Q: The target is the bacterial chemotaxis protein CheW: MDAQKNDVTQILTFSLGDQLFGINVLSVQDVLGAQKITNVTVADDAVAGVLNLRGRIVTVVDVRKPLHVNPDHNRADFMNIVVEHKGELFSLQIDSVGDVLSLNCVDLDDPPATMDHVWKNVSSGIYKLDGKLLVVLDIGMLLNAIGRSDKKQAI

The starting design is a 65-residue minibinder: SAHLAKVRFIAKAARLEQAVKQGRNPDDEYREAAEFLEENAQYFSPEELRENRREAEELYDAKDQ

Predicted complex (target, then binder):
Amino acid sequence: MDAQKNDVTQILTFSLGDQLFGINVLSVQDVLGAQKITNVTVADDAVAGVLNLRGRIVTVVDVRKPLHVNPDHNRADFMNIVVEHKGELFSLQIDSVGDVLSLNCVDLDDPPATMDHVWKNVSSGIYKLDGKLLVVLDIGMLLNAIGRSDKKQAI
Amino acid sequence: SAHLAKVRFIAKAARLEQAVKQGRNPDDEYREAAEFLEENAQYFSPEELRENRREAEELYDAKDQ
């Protein structure tokens, strides 16, 4: 074991159905309850529409689509995690928001071979928490998977 | 950092709001949010602290609606 200091990362956790996910706090701009969404016509079903947050347009993403998650409930009591990526705002629709965890970077493991390949493609790794897996999502990889490049061209 | 403290409070306030909307007892969520603000006051301006206290109180009081 190296004598180097262990680095700690701050992860905002959230759930989709029974699965725990996380994202780096540095990307998070806000967490909101239900919001009015204006529908848009796009090629990717993961884009749920847009919302106006204090004068800024925010692209709303139903992250269940790119993650192939089918939660048991269908209530419209989603929470919204607003993230910033390359100067643009996105709202991730999720089921429940969790706490911010301080986790040691050396404990981040590669995704197991049995993990859904879609999740592997958009994750930076996993943490093992009391018999559960926390899947850490990479915001850039997630947004690229849902056709994010179309937004840059439309401007 | 100030950003980390902001996000931690926002997450606790969102959990409080969700508890109230779901009809769960929000006492623990309110206590966590309020205690967090006082324990981390150094990361907020006085104005931010007043606003965040007000937000937590308003979210909590919505349980009586």
């Amino acid at each position: 074991m190296d004598a180097q200091k262990n680095d700690v990362t701050q992860i905002l956790t959230f759930s989709l159905g029974d699965q725990l996910f996380g994202i780096n706090v540095l990307s998070v701009q806000d967490v909101l309850g239900a919001q009015k969404i204006t529908n848009v016509t796009v090629a990717d079903d993961a884009v749920a529409g847009v919302l106006n947050l204090r004068g800024r347009i925010v692209t709303v993403v139903d992250v269940r689509k790119p993650l192939h998650v089918n939660p048991d409930h269908n209530r419209a009591d989603f929470m919204n995690i607003v993230v910033e990526h390359k100067g643009e705002l996105f709202s991730l629709q999720i089921d429940s928001v969790g706490d911010v965890l301080s986790l040691n970077c050396v404990d981040l493991d590669d995704p197991p071979a049995t993990m859904d390949h879609v999740w592997k493609n958009v994750s930076s790794g996993i943490y093992k928490l009391d018999g559960k897996l926390l899947v850490v999502l990479d915001i850039g990889m997630l947004l690229n998977a849902i056709g994010r490049s179309d937004k840059k061209q439309a401007i | 950092s100030a950003h980390l403290a902001k996000v931690r409070f926002i997450a606790k306030a969102a959990r409080l709001e969700q508890a109230v909307k779901q009809g769960r007892n929000p006492d623990d969520e309110y206590r966590e949010a309020a205690e967090f603000l006082e324990e981390n006051a150094q990361y907020f301006s006085p104005e931010e602290l007043r606003e965040n206290r007000r937000e937590a109180e308003e979210l909590y009081d919505a349980k009586d609606q």

How does it sit?

A: All structures and outcomes here are computed predictions, not measurements. The binder's first helix lies across CheW's strands. Its His3, Leu4 and Val7 gather around target Val25, its Ile10 and Ala14 meet target Val31, and its Arg15 and Gln18 follow the target strand from Asp95 to Asp99. On the second helix, Glu32 sits near the like charge of target Asp99.

Q: Binder Arg15 rests against target Val97 and Gly98 and forms a salt bridge with Asp99. Should glutamine in place of Arg15 bind worse than the start?

A: Yes, it is predicted to bind worse. Glutamine hydrogen-bonds to target Asp99 and the Gly98 backbone, but the salt bridges from binder positions 12 and 15 both disappear. Neutral bonds apparently cannot replace that charge pairing.

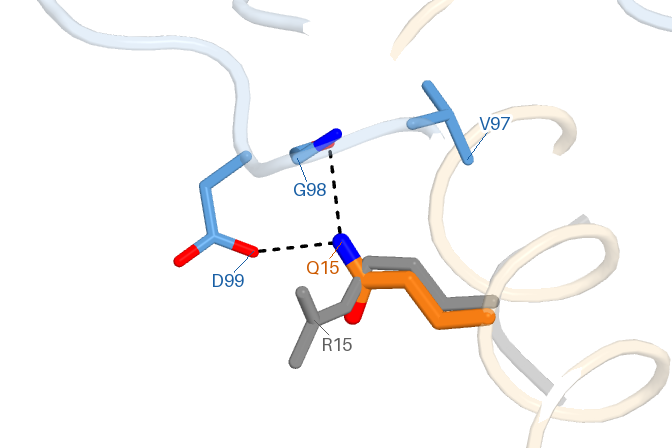
Glutamine (orange) in place of Arg15 (gray), with target Val97, Gly98 and Asp99 in blue. Dashes in these pictures mark polar contacts in a single prediction; a bond that most other predictions lack is treated as absent in the text.

Q: Binder Gln18 touches target Met79 and Ser96 and hydrogen-bonds to the Asp95 backbone. How does leucine in its place change affinity?

A: It probably lowers it sharply, and no reliable pose emerges. Leucine's side chain cannot make that hydrogen bond, which may be an anchor.

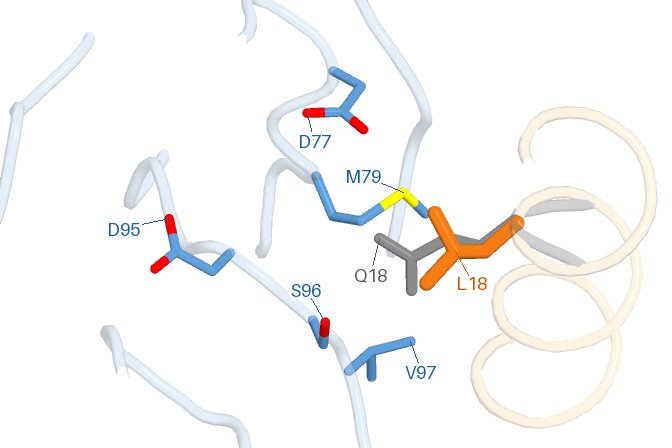
Leucine in place of Gln18, overlaid on the earlier pose near target Met79, Asp95 and Ser96.

Q: What's the likely effect of alanine in place of Arg15, the partner of target Asp99?

A: Likely a large loss in binding, with the binder's placement uncertain. Alanine offers neither arginine's charge nor glutamine's hydrogen bonds, which could explain the steeper fall.

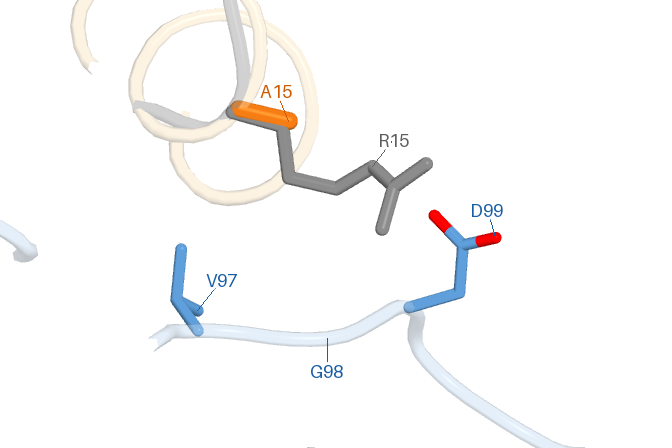
Alanine in place of Arg15, overlaid on the earlier pose near target Val97, Gly98 and Asp99.

Q: Binder Val7 nestles against target Val25 and Val28. True or false: tyrosine in its place strengthens binding.

A: False; predicted binding gets far weaker, with no dependable pose. The ring is probably too bulky for this hydrophobic patch.

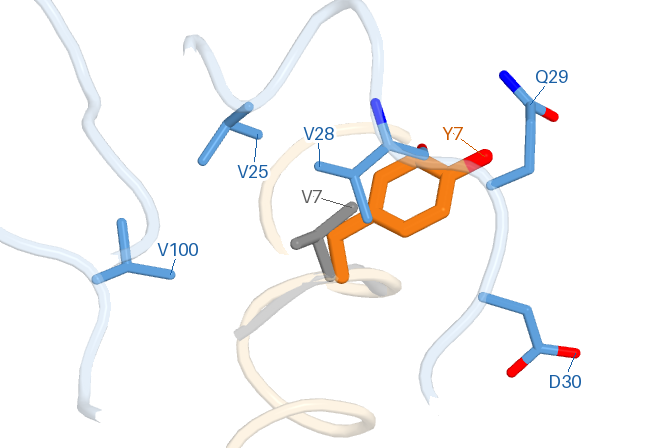
Tyrosine in place of Val7, overlaid on the earlier pose near target Val25 and Val28.

Q: Binder Lys12 forms a salt bridge with target Asp99. True or false: proline in its place would favor binding.

A: False; it should strongly disfavor binding, and the pose is unresolved. Proline removes the charge and probably disrupts the helix.

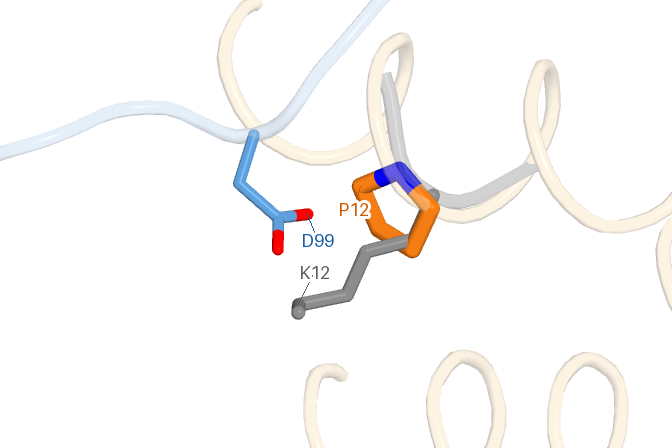
Proline in place of Lys12, overlaid on the earlier pose near target Asp99.

Q: Binder Arg8 touches target Val100, and binder Ala14 touches target Val31. Which way does affinity shift with tyrosine in place of Arg8 and isoleucine in place of Ala14?

A: Downward; it likely drops a long way. No convincing pose appears. Crowding is plausible, but neither mutation can be blamed alone.

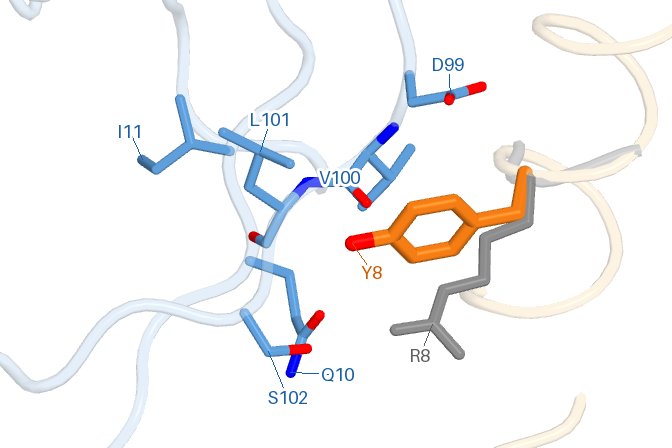
Tyrosine in place of Arg8, overlaid on the earlier pose near target Gln10 and Val100.

Q: Binder Lys6 only grazes target Gln29. Should a mutant with arginine there bind worse than the running best, still the start?

A: No, it is predicted to bind better and becomes the running best. Arginine hydrogen-bonds to the backbone of target Gln29, probably helped by its reach and multiple donors.

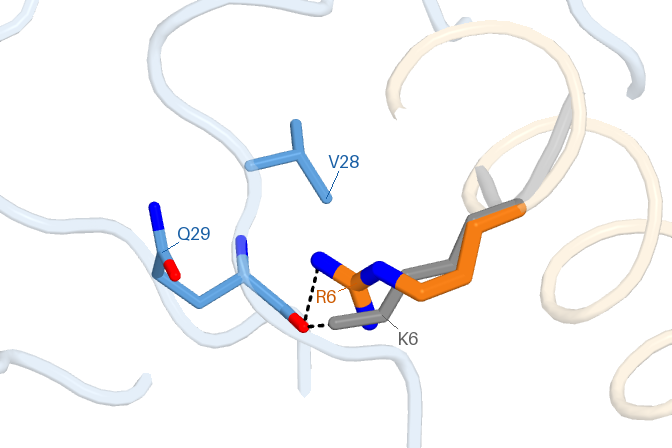
Arginine in place of Lys6, beside target Val28 and Gln29.

Q: Binder Arg6 and Gln18 bond to the target backbone at Gln29 and Asp95. How do methionine in place of Arg6 and valine in place of Gln18 change affinity?

A: They probably lower it greatly, leaving no trustworthy pose. Neither side chain can donate those bonds, though their separate costs are unknown.

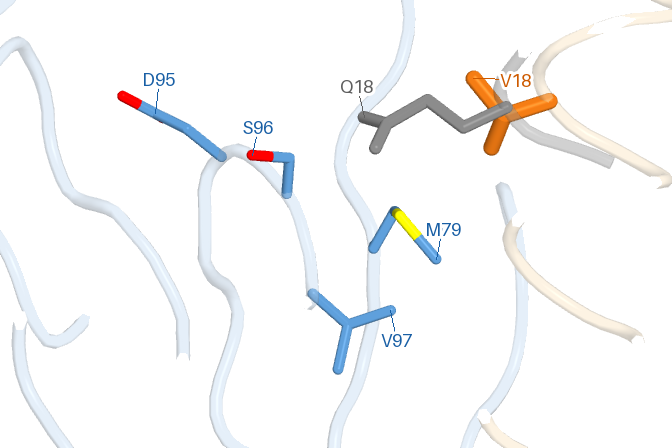
Valine in place of Gln18, beside target Met79, Asp95 and Ser96.

Q: What's the likely effect of leucine in place of Ala14, which lies against target Val31?

A: Likely a large loss in binding. The mutant finds no clear placement, suggesting too little room for leucine.

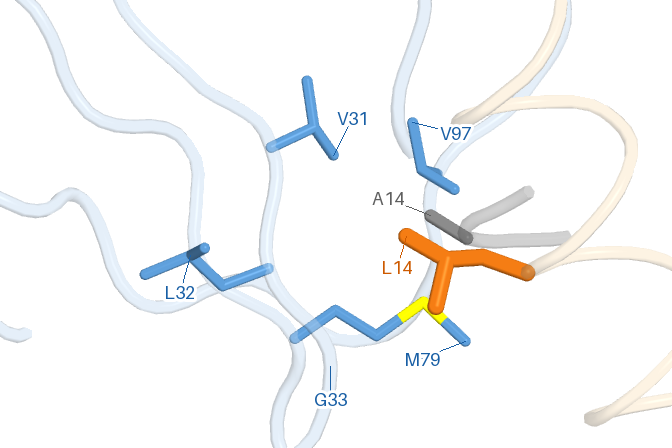
Leucine in place of Ala14, beside target Val31, Met79 and Val97.

Q: True or false: threonine in place of Arg6, which bonds to target Gln29, strengthens binding.

A: False; modelled binding gets weaker. Threonine makes no lasting contact, presumably being too short, and binder Leu4 loses touch with target Val25.

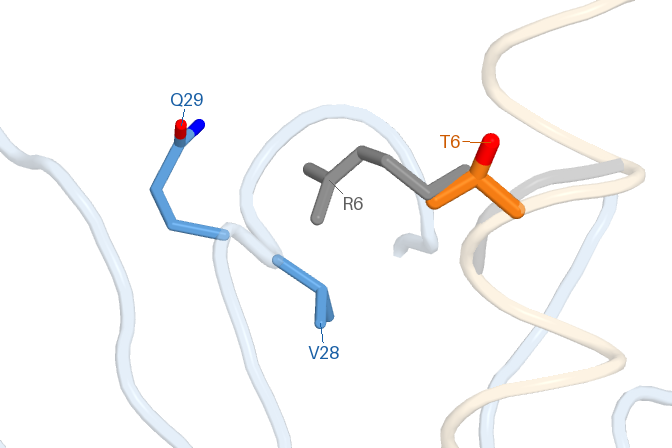
Threonine in place of Arg6, beside target Val28 and Gln29.

Q: Binder Arg8 leans on target Val100, while binder Lys21 brushes target Ala34. True or false: threonine in place of Arg8 with arginine in place of Lys21 would favor binding.

A: True, by prediction, and both are carried forward. Thr8 keeps the contact with target Val100, and Arg21 hydrogen-bonds to the backbone of Asp77 in a target loop. That bond may explain the gain, but neither mutation is isolated.

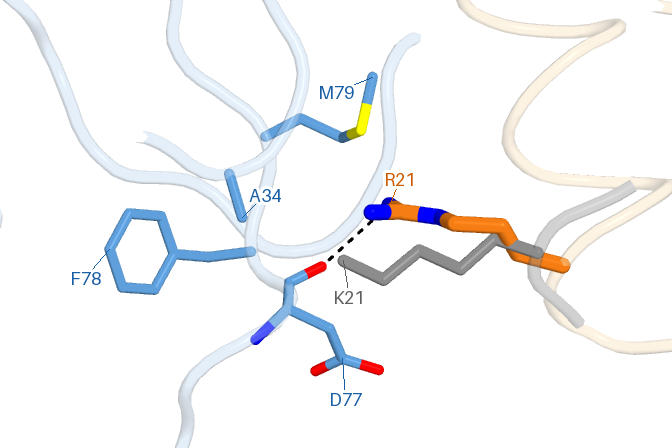
Arginine in place of Lys21, beside target Ala34, Asp77 and Phe78.

Q: Binder Ala14 now touches target Val31 and Val97, while the binder's terminal Gln65 has no stable contact. Predict the shift in affinity with glycine in place of Ala14 and asparagine in place of Gln65.

A: Upward; affinity likely rises, making this the running best. Gly14 just skims target Val31, Met79 and Val97, and binder Asn65 stays unengaged. Target Asp77 gains a salt bridge from binder Arg21 and a hydrogen bond from binder Gln22. Glycine may let the helix settle closer, although the gain belongs to the pair.

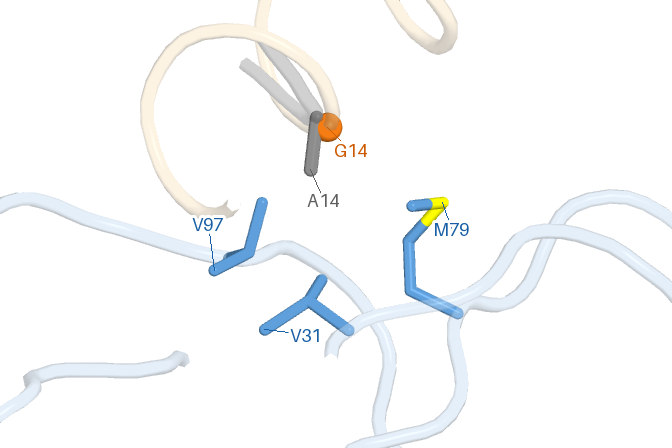
Glycine in place of Ala14, beside target Val31, Met79 and Val97.

Q: Binder Ala11 lightly touches target Leu12, Val97 and Gly98. Should a mutant with proline there bind worse than the running best?

A: Yes, it is expected to be far worse. Proline presses against target Leu12, and binder Lys12, Arg15 and Glu17 gain polar contacts, but binder His3 loses its backbone bonds to target Val25 and Val28. Proline probably distorts the helix and displaces its tip.

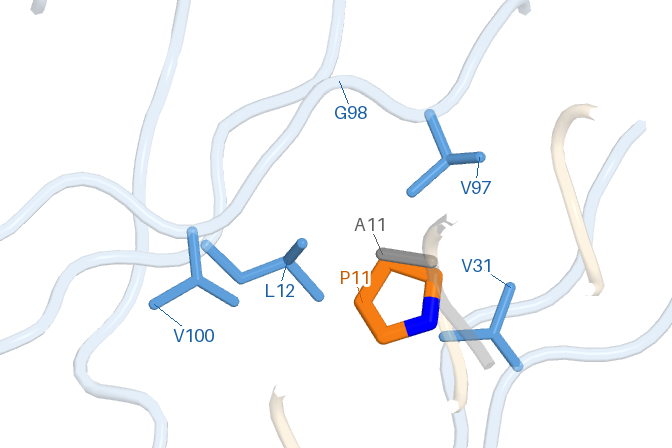
Proline in place of Ala11, beside target Leu12, Val97 and Gly98.

Q: Binder His3 holds target Val25 and Val28, and binder Arg15 pairs with target Asp99. How does valine in place of each change affinity?

A: It probably lowers it steeply, and no pose is credible. Valine supplies neither hydrogen bonds nor charge, so either mutation could be responsible.

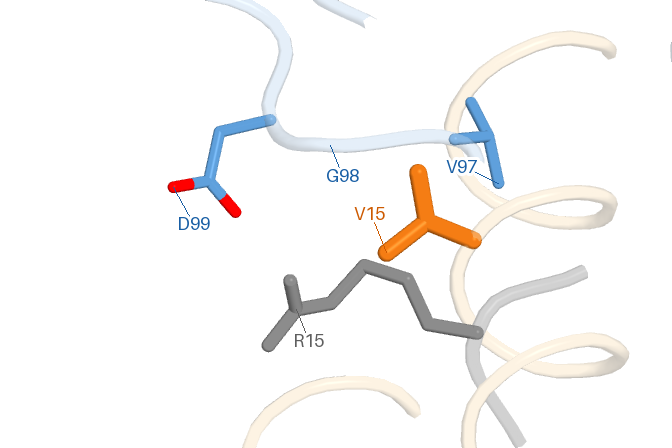
Valine in place of Arg15, beside target Val97, Gly98 and Asp99.

Q: Binder Val7 meets target Val25 and Val28, and binder Gln18 now bonds to the target backbone at Asp95 and Val97. What's the likely effect of methionine in place of Val7 and asparagine in place of Gln18?

A: Likely a large loss, without a settled pose. Methionine may be too long or asparagine too short; this mutant cannot distinguish them.

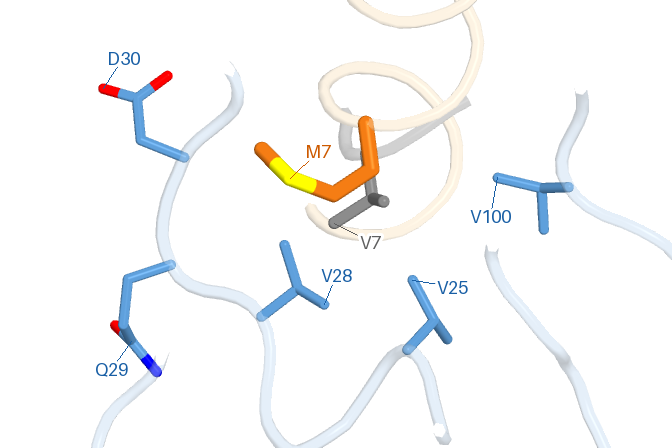
Methionine in place of Val7, beside target Val25 and Val28.

Q: True or false: lysine in place of Gly14, which skims target Val31, Met79 and Val97, strengthens binding.

A: False; computed binding gets much weaker. Lysine contacts target Val31, Leu32 and Met79, but binder Ile10 leaves target Asp30, and binder Gln18 and Arg21 lose backbone bonds to target Asp95 and Phe78. The long side chain seems to act as a wedge.

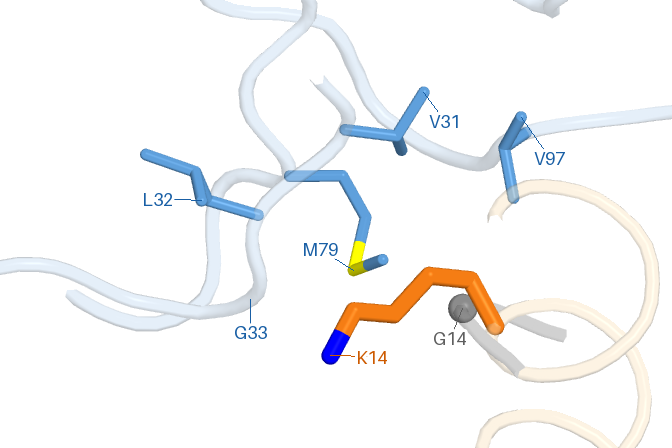
Lysine in place of Gly14, beside target Val31, Leu32 and Met79.

Q: Binder Thr8 touches target Val100, and binder Ile10 covers target Asp30 and Val31. True or false: relative to the running best, leucine in place of Thr8 with serine in place of Ile10 would favor binding.

A: False; it is predicted to disfavor binding heavily. Leucine still touches target Val100, and serine touches target Val31 and bonds to its backbone. However, binder His3 and Val7 pick up target Gln29, His3 releases target Val25, and binder Leu4 loses target Gln10. Losing isoleucine's bulk may let the helix slip, though leucine could contribute.

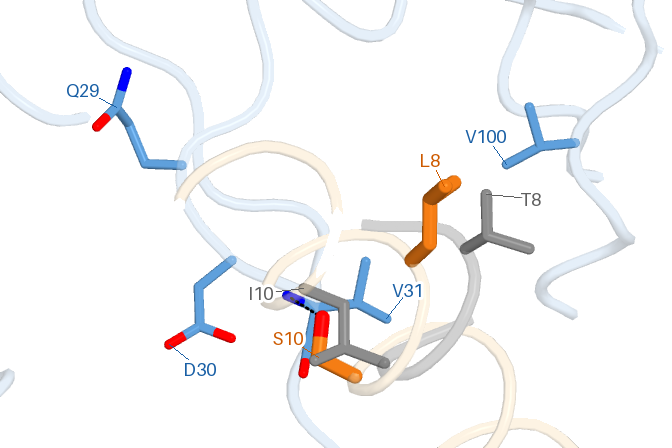
Serine in place of Ile10 and leucine in place of Thr8, beside target Asp30, Val31 and Val100.

Q: Which design comes out best overall?

A: The one carrying Arg6, Thr8, Gly14, Arg21 and Asn65. It is predicted to bind far better than the start, with a confidently modelled interface.

Its sequence is: SAHLARVTFIAKAGRLEQAVRQGRNPDDEYREAAEFLEENAQYFSPEELRENRREAEELYDAKDN

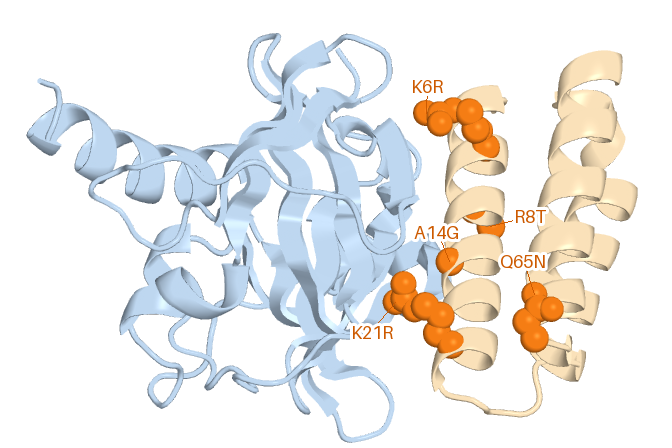
The final complex, with CheW pale blue, the binder pale orange and side chains that differ from the start as orange spheres.

Q: What does CheW want from a binder?

A: The predictions favor an unbroken helix whose polar side chains reach CheW's backbone: His3 to target Val25 and Val28, Arg6 to target Gln29, Gln18 to target Asp95 and Val97, and Arg21 to target Phe78. They also favor arginines at binder positions 15 and 21, facing target Asp99 and Asp77, with binder Gln22 supporting the latter.

The favored packing is compact: binder Leu4 and Val7 at target Val25, Thr8 at target Val100, Ile10 at target Val31, and glycine or alanine at binder position 14. The evidence for binder positions 3, 8, 10 and 21, and for glycine over alanine, comes only from paired mutations.

The predictions argue against proline within this helix, bulky residues at positions 7 and 14, and short or nonpolar replacements at 6, 15 and 18. New contacts appear to be a poor trade when they dislodge existing backbone bonds.